Substitutions in a nanobody directed at a cysteine-rich CPXCG protein

The target is the cysteine-rich CPXCG protein from Gammaproteobacteria.

Target sequence: MNEERLDTRPIHCPYCNMPFELLVDASQGSHETWEDCPYCCAPIQLRIIVSPYDGELEDVLVGRDDEVL

Starting nanobody, numbered sequentially rather than by an antibody scheme: EVQLVESGGGVVQPGGSLRLSCAASGFTFSLSFLYWYRQAAGIERELIASITPGGNTGYVDSVKGRFTISRDNSENTMYLQMNSLRAEDTGLYYCAKEVVIINVSTGRVFPGNYWGQGTLVTVSS

Structure prediction before any mutation:
Amino acid sequence: MNEERLDTRPIHCPYCNMPFELLVDASQGSHETWEDCPYCCAPIQLRIIVSPYDGELEDVLVGRDDEVL
Amino acid sequence: EVQLVESGGGVVQPGGSLRLSCAASGFTFSLSFLYWYRQAAGIERELIASITPGGNTGYVDSVKGRFTISRDNSENTMYLQMNSLRAEDTGLYYCAKEVVIINVSTGRVFPGNYWGQGTLVTVSS
Repeated sequence: MNEERLDTRPIHCPYCNMPFELLVDASQGSHETWEDCPYCCAPIQLRIIVSPYDGELEDVLVGRDDEVL
Repeated sequence: EVQLVESGGGVVQPGGSLRLSCAASGFTFSLSFLYWYRQAAGIERELIASITPGGNTGYVDSVKGRFTISRDNSENTMYLQMNSLRAEDTGLYYCAKEVVIINVSTGRVFPGNYWGQGTLVTVSS
């Protein structure tokens, strides 16, 4: 058990398939953003989905810059 | 899902040898920085060996010349050959893979590790 682990969400880069983790602030509600892959530098589209009923993070959709999420 | 599974630990007499294995999945193994750590009772985990994607190795002074880290990219497996074992080498041995963590709100980037569950090495006469 790693009690010191950050509360993060694992993803894979849709371009190079390397895994990394996202620290997401669910208090902002559902929204869209982007990040550069830390390995290949390609722009990754992110869609953050937060439950309107309890405010918890439901999902993080990940895509290439040209995909519709 | 990233998985790291250590094996090969056991009980051995001083001067003996063991080879540890770390079977990995869920990431591009050949592009990854990989590590062995160990933890004796009451002590923080300590890094003991590292290996780059290109096969360059590093060791802490206490294991240099006795331990050899290696990787087999075709088997997605990292190894630690431990020779000339001493009582102070007793502990739980972990393989680790570096992971990048990104704070989506700030864009800040910082390091973390994925860890295996560990394999116990006991050196006693």

All structures and binding effects described here are computed predictions, not measurements.

Trial 1 introduces L31I in CDR1 and F110Y in CDR3 of the starting binder, where neither original residue makes lasting contact with the target. Compared with the start, the variant shows a gain in predicted affinity and becomes the reference, the design on which further substitutions are made. I31 now rests against target M18, and Y110 against target L23. Either new hydrophobic contact could account for the gain.

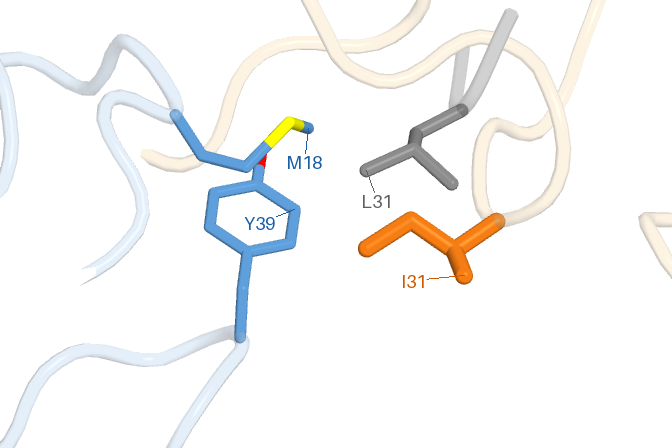
L31I with target M18 and Y39, showing the old side chain in gray, the new one in orange and target residues in blue. Each close-up shows one of several predicted models, with close polar atoms joined by dashes; the text goes by what most predictions agree on, which may be fewer bonds.

Trial 2 combines I101V, N103S and Y110D, at CDR3 positions that all lie against target L23. The predicted effect on binding is strongly negative, and the reference is kept. The variant cannot be placed reliably on the target. Shortening these side chains and adding a charge may strip the cover from target L23, although their separate effects are unknown.

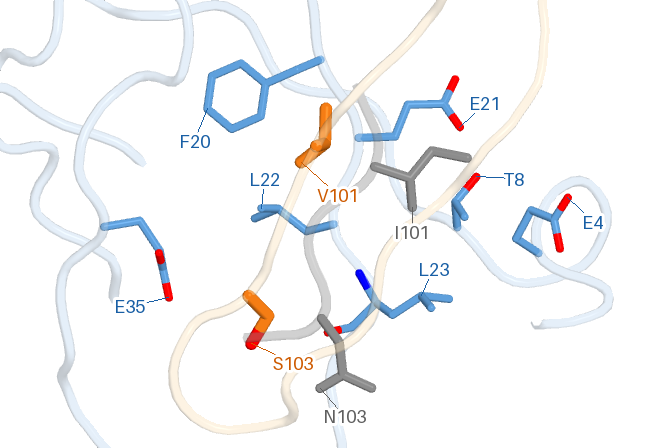
I101V and N103S laid onto the reference pose, with target T8, E21, L23 and E35.

Trial 3 pairs I102V with N103S. Binder I102 fits against target F20, E35 and P38 while its backbone hydrogen-bonds to that of target E21 and L23, and binder N103 touches L23. In the modelled complex, the variant binds far less favorably than the reference and is set aside. No dependable binding geometry emerges. Valine may be too short to fill the space at position 102, but N103S could also contribute.

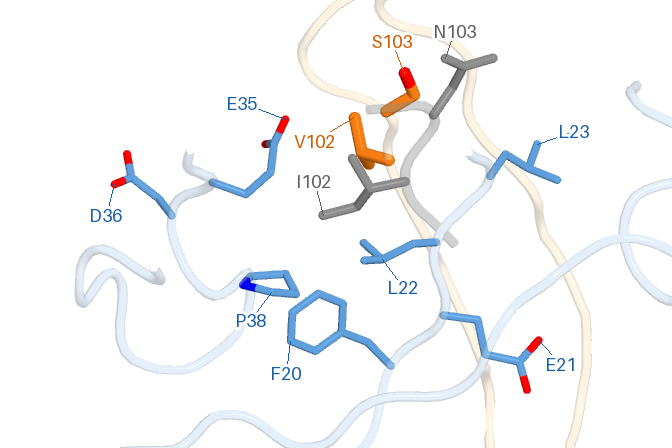
I102V and N103S laid onto the reference pose, with target F20, L23, E35 and P38.

Trial 4 makes T28I, I102T and V104Y. In CDR1, T28 touches target M18. In CDR3, I102 meets target F20, E35 and P38, while V104 lies against target L22 and pairs with the backbone of L23. These substitutions are predicted to make the nanobody bind much worse and are not retained. The new contacts cannot be assigned. A polar residue at 102 and a bulky ring at 104 may both disturb the fit along the target strand.

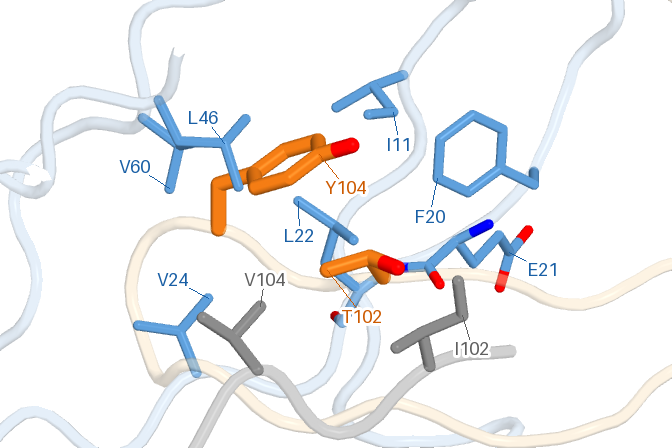
I102T and V104Y laid onto the reference pose, with target F20, L22, V24 and L46.

Trial 5 tests I31V, S105G and Y114R. Binder I31 contacts target M18, whereas in CDR3 S105 only grazes target D25 and Q28, and Y114 skims target P19 and E21. The prediction for this variant is much weaker binding, so the reference stands. Its placement is uncertain. Reduced packing at 31 or loss of the aromatic ring at 114 could be responsible, and a positive charge near target E21 is apparently not enough to compensate.

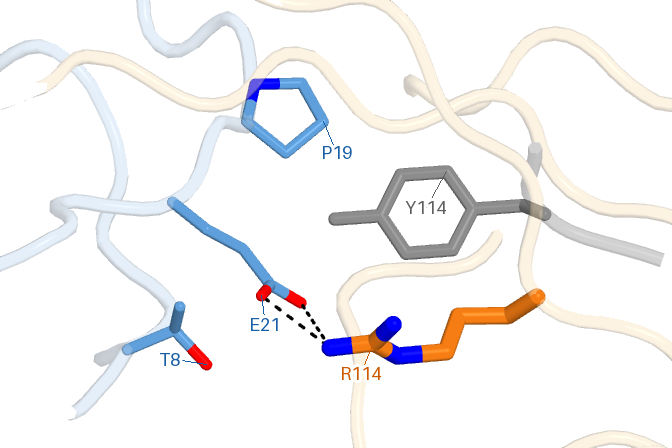
Y114R with target T8, P19 and E21.

Trial 6 combines T28D, S105G and P111I. Binder T28 rests on target M18, S105 lightly touches target D25 and Q28, and P111 in CDR3 has no stable partner. The variant is predicted to be affinity-enhancing and becomes the reference. The G105 backbone hydrogen-bonds to target E35, while D28 and I111 make no persistent contact. The binder also shifts: I31 gains contact with target P19, V100 gains target F20, V99 moves from target F20 to E21, and binder V2 and F27 leave P19. Glycine's flexibility may allow the new hydrogen bond, but the gain cannot be assigned to one substitution.

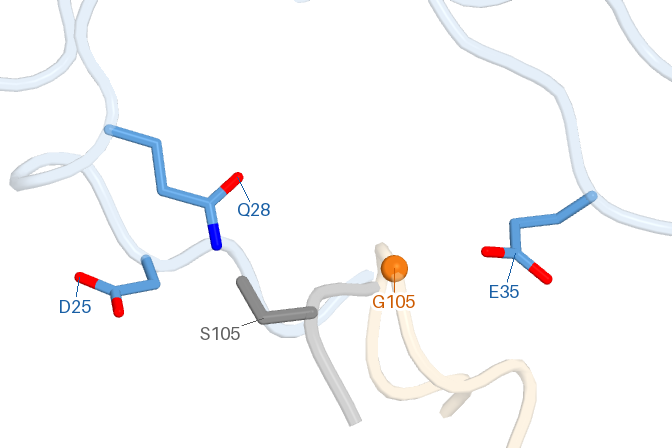
S105G with target D25, Q28 and E35.

Trial 7 introduces E98V and N113F in CDR3. E98 brushes target Y39, and N113 has no regular contact with the target. Relative to the reference, the variant shows a loss of predicted affinity and is dropped. Neither new side chain engages the target, so the added hydrophobic surface finds no partner there. The contacts do not otherwise explain the loss.

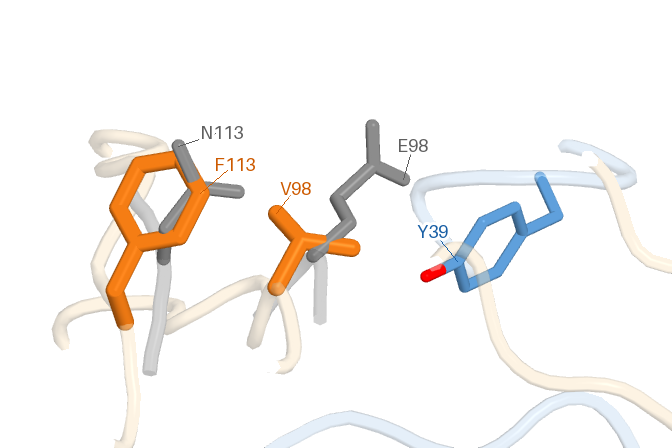
N113F and E98V with target Y39.

Trial 8 pairs G107Y with N113D in CDR3, where G107 just reaches target E35 and N113 lacks a steady partner. The computed effect on binding is strongly negative, and the reference is unchanged. No reliable complex is obtained. The loop may need a small, flexible residue at 107, or the added negative charge may be unfavorable near this acidic target.

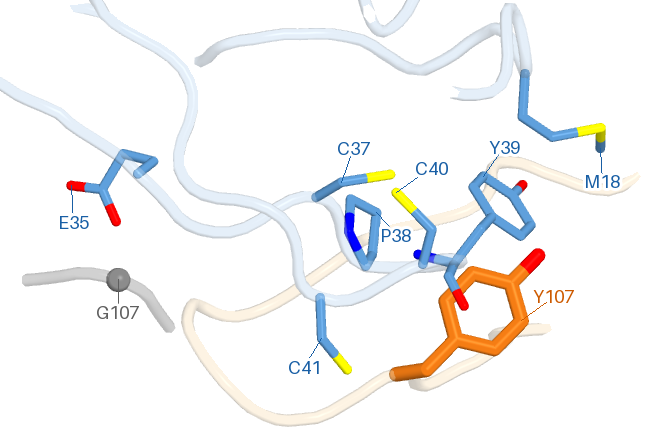
G107Y laid onto the reference pose, with target E35, P38 and Y39.

Trial 9 makes the single substitution V99I, at a CDR3 residue that lies against target E21. In the modelled complex, the variant binds less favorably than the reference and is not kept. I99 still touches target E21 and gains no other partner. Its extra carbon may be awkward to accommodate, though the contacts show no clear cause.

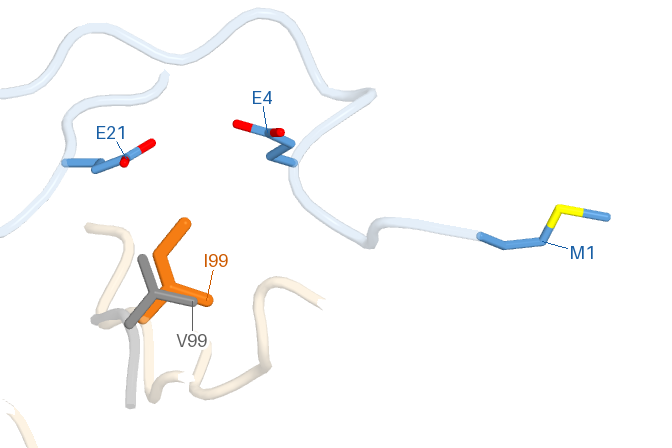
V99I with target M1, E4 and E21.

Trial 10 tests V99A, N103P and V104T. V99 contacts target E21, and N103 grazes target L23 and E35. V104 sits among target L22, V24 and L46, with its backbone bonded to that of L23. Together the substitutions make predicted binding much worse, and none is carried forward. The bound arrangement is unresolved. Proline could distort the paired strand, and threonine would put a hydroxyl group in a hydrophobic site.

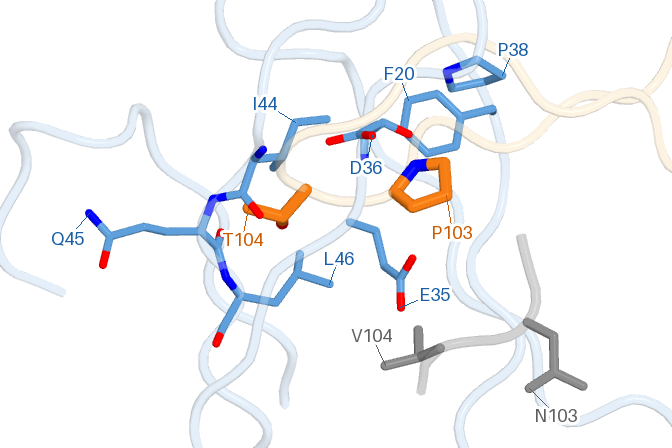
V104T and N103P laid onto the reference pose, with target F20, E35, P38 and L46.

Trial 11 combines N103A and Y110E. N103 makes marginal contact with target L23 and E35, and Y110 no longer has a consistent partner in this reference. The variant is expected to bind worse, so the reference is retained. A103 keeps the same light contacts, and E110 forms no lasting ones. The contacts leave the loss unexplained, although longer-range repulsion between glutamate and the acidic target is possible.

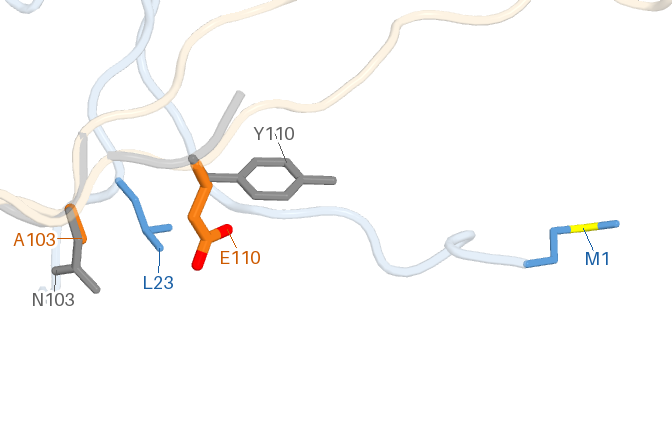
N103A and Y110E with target M1 and L23.

Trial 12 makes V99A alone, shortening the side chain that rests on target E21. The variant is computed to be affinity-lowering and is set aside. A99 no longer holds contact with the target. Since isoleucine is also disfavored, position 99 appears to need a side chain of about valine's size.

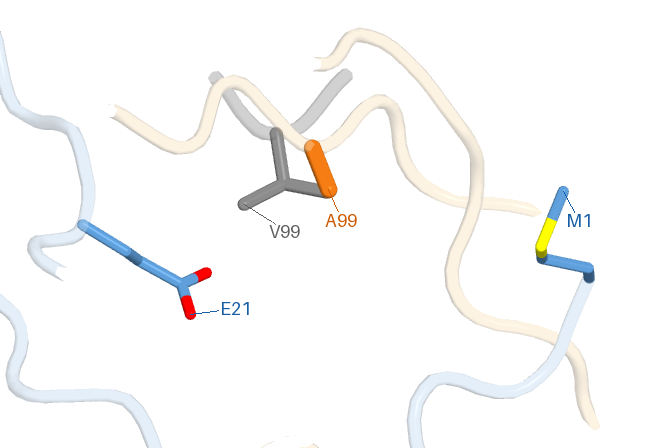
V99A with target M1 and E21.

Trial 13 introduces G107D, Y110F and Y114F. G107 skims target E35, Y110 has no stable contact, and Y114 hydrogen-bonds to target E21. Compared with the reference, the variant loses predicted affinity and is not adopted. F114 only brushes target E21, D107 and F110 have no firm partners, and binder V100 loses its contact with target F20. Removal of the hydrogen-bonding hydroxyl at 114 is a plausible cause, but it is not tested alone.

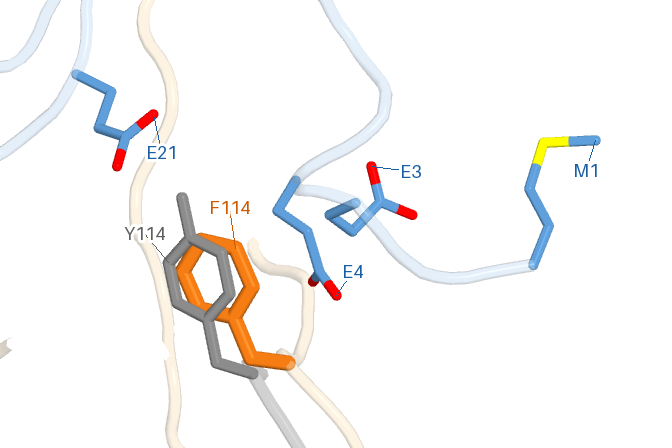
Y114F with target M1, E3, E4 and E21.

Trial 14 makes I102T alone. The isoleucine lies against target F20, E35 and P38, within the binder segment that pairs with the backbone of target E21 and L23. The predicted effect on binding is strongly negative, and the reference stands. This one change leaves the binder without a well-defined position on the target. The smaller, more polar threonine probably cannot supply the hydrophobic packing that supports the backbone pairing.

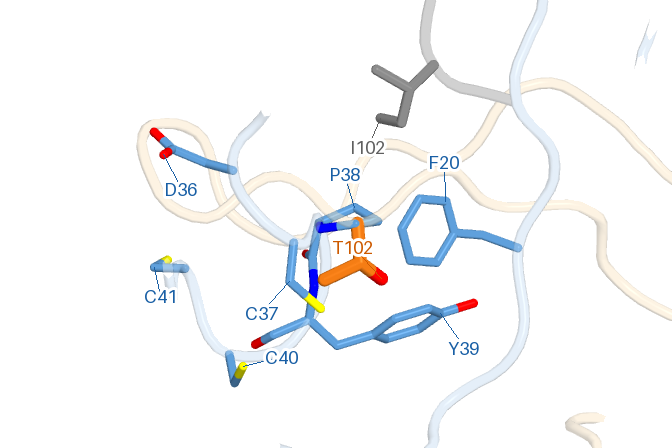
I102T laid onto the reference pose, with target F20, P38 and Y39.

Trial 15 tests F33Y, I102Y and V104Y. In CDR1, F33 touches target M18. I102 meets target F20, E35 and P38, and V104 meets target L22, V24 and L46. As modelled, the variant binds far less favorably than the reference and is discarded. Its contacts cannot be established. Tyrosine may be too large for the sites at 102 and 104, though a contribution from F33Y is not excluded.

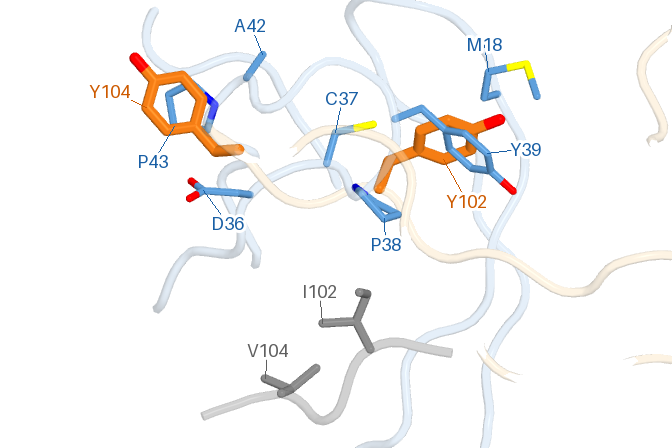
I102Y and V104Y laid onto the reference pose, with target M18, P38 and Y39.

Trial 16 pairs N113P with Y114W. N113 makes no sustained contact, while its neighbor Y114 hydrogen-bonds to target E21. The pair is predicted to make the nanobody bind much worse and is not retained. No trustworthy bound structure results. Tryptophan lacks the tyrosine hydroxyl and proline restricts the backbone, so either could unsettle the base of CDR3.

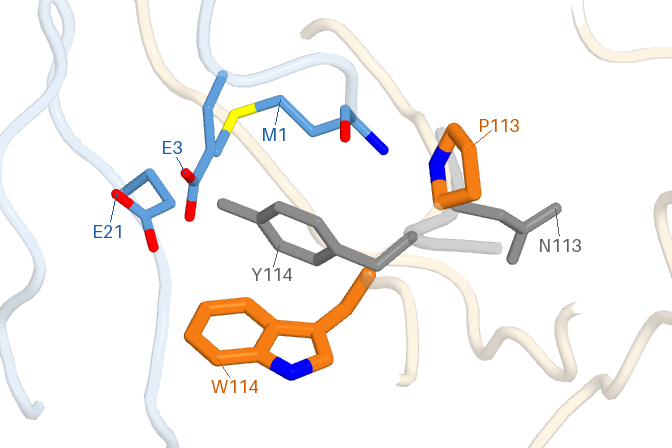
Y114W and N113P with target M1, E3 and E21.

Trial 17 combines G105P, Y110G and N113L. Of the original residues, only G105 consistently engages the target, through its backbone hydrogen bond to E35. The prediction is for much weaker binding, and the reference is kept. The binder's orientation is left undetermined. Proline has no amide hydrogen and little backbone freedom, which may prevent the bond to target E35, while glycine at 110 may loosen the loop.

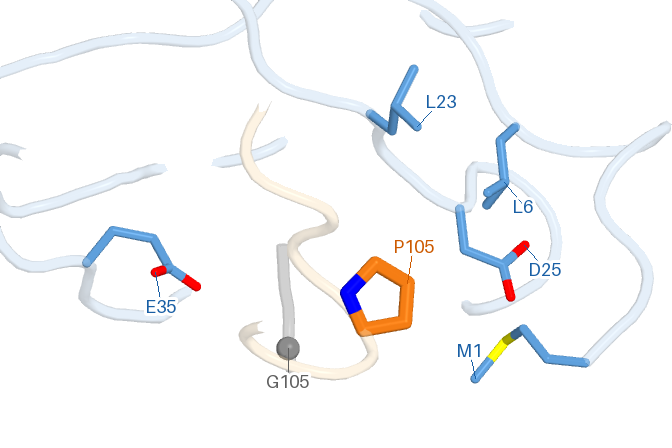
G105P with target L23, D25 and E35.

Trial 18 makes the single substitution I31W, at the CDR1 residue that rests against target P19. The variant is predicted to be affinity-enhancing and becomes the reference. W31 spreads across target N17, M18 and P19, and binder D28 gains a hydrogen bond to target H12. The broad indole ring probably covers this surface more fully than isoleucine and may help position the rest of CDR1.

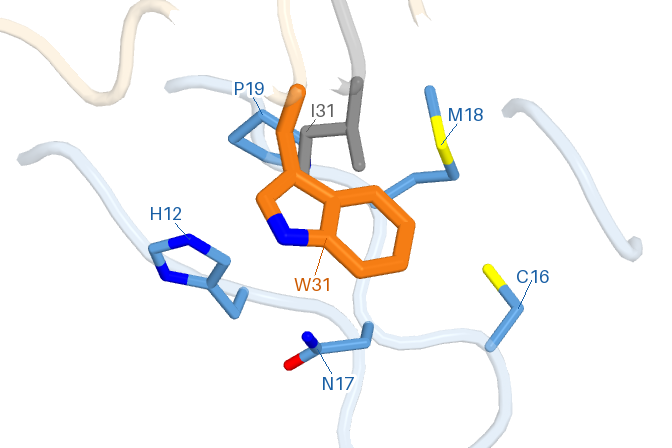
I31W with target H12, N17, M18 and P19.

Trial 19 introduces V104K and G107N. V104 is nestled against target L22, L23, V24 and L46 and pairs with the L23 backbone, while G107 lightly touches target E35. Against the reference, the variant shows a large loss of predicted affinity and is dropped. It has no reliably modelled binding mode. Placing a charged lysine in a hydrophobic site is a likely cause, although losing glycine at 107 may also matter.

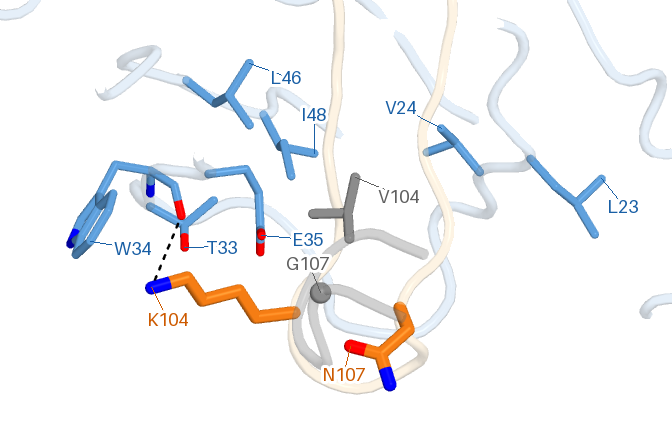
V104K and G107N with target L23, V24, E35 and L46.

The best design overall is the variant from trial 18, which differs from the start by T28D, L31W, S105G, F110Y and P111I. It is predicted to bind far better than the starting nanobody, and its interface is modelled with moderate confidence.

Final sequence: EVQLVESGGGVVQPGGSLRLSCAASGFDFSWSFLYWYRQAAGIERELIASITPGGNTGYVDSVKGRFTISRDNSENTMYLQMNSLRAEDTGLYYCAKEVVIINVGTGRVYIGNYWGQGTLVTVSS

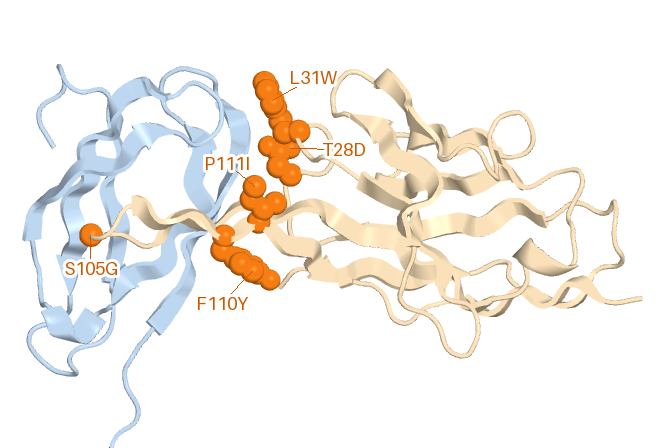
The whole final complex, with the target in pale blue, the binder in pale orange and side chains that differ from the start as orange spheres.

The predictions favor a binder whose CDR3 runs alongside a target strand, with V100, I102 and V104 hydrogen-bonding to the backbone of target E21 and L23. The side chains that suit this segment are aliphatic and closely sized. Single substitutions support isoleucine at 102, against target F20, E35 and P38, and valine at 99, against target E21. Valine also appears to suit position 104, among target L22, V24 and L46, although its replacements all come with other changes.

Around this core, the predictions favor tryptophan at binder position 31 to cover target N17 to P19, with binder F33 on target M18 and binder D28 bonding to target H12. Combined substitutions give less direct support to glycine at 105 and tyrosine at 114, which hydrogen-bond to target E35 and E21, respectively. The changes to avoid, on the same computed evidence, are polar, charged or aromatic residues at 102 and 104, a larger or smaller side chain at 99, and probably proline at 103 or 105 and replacement of glycine at 107.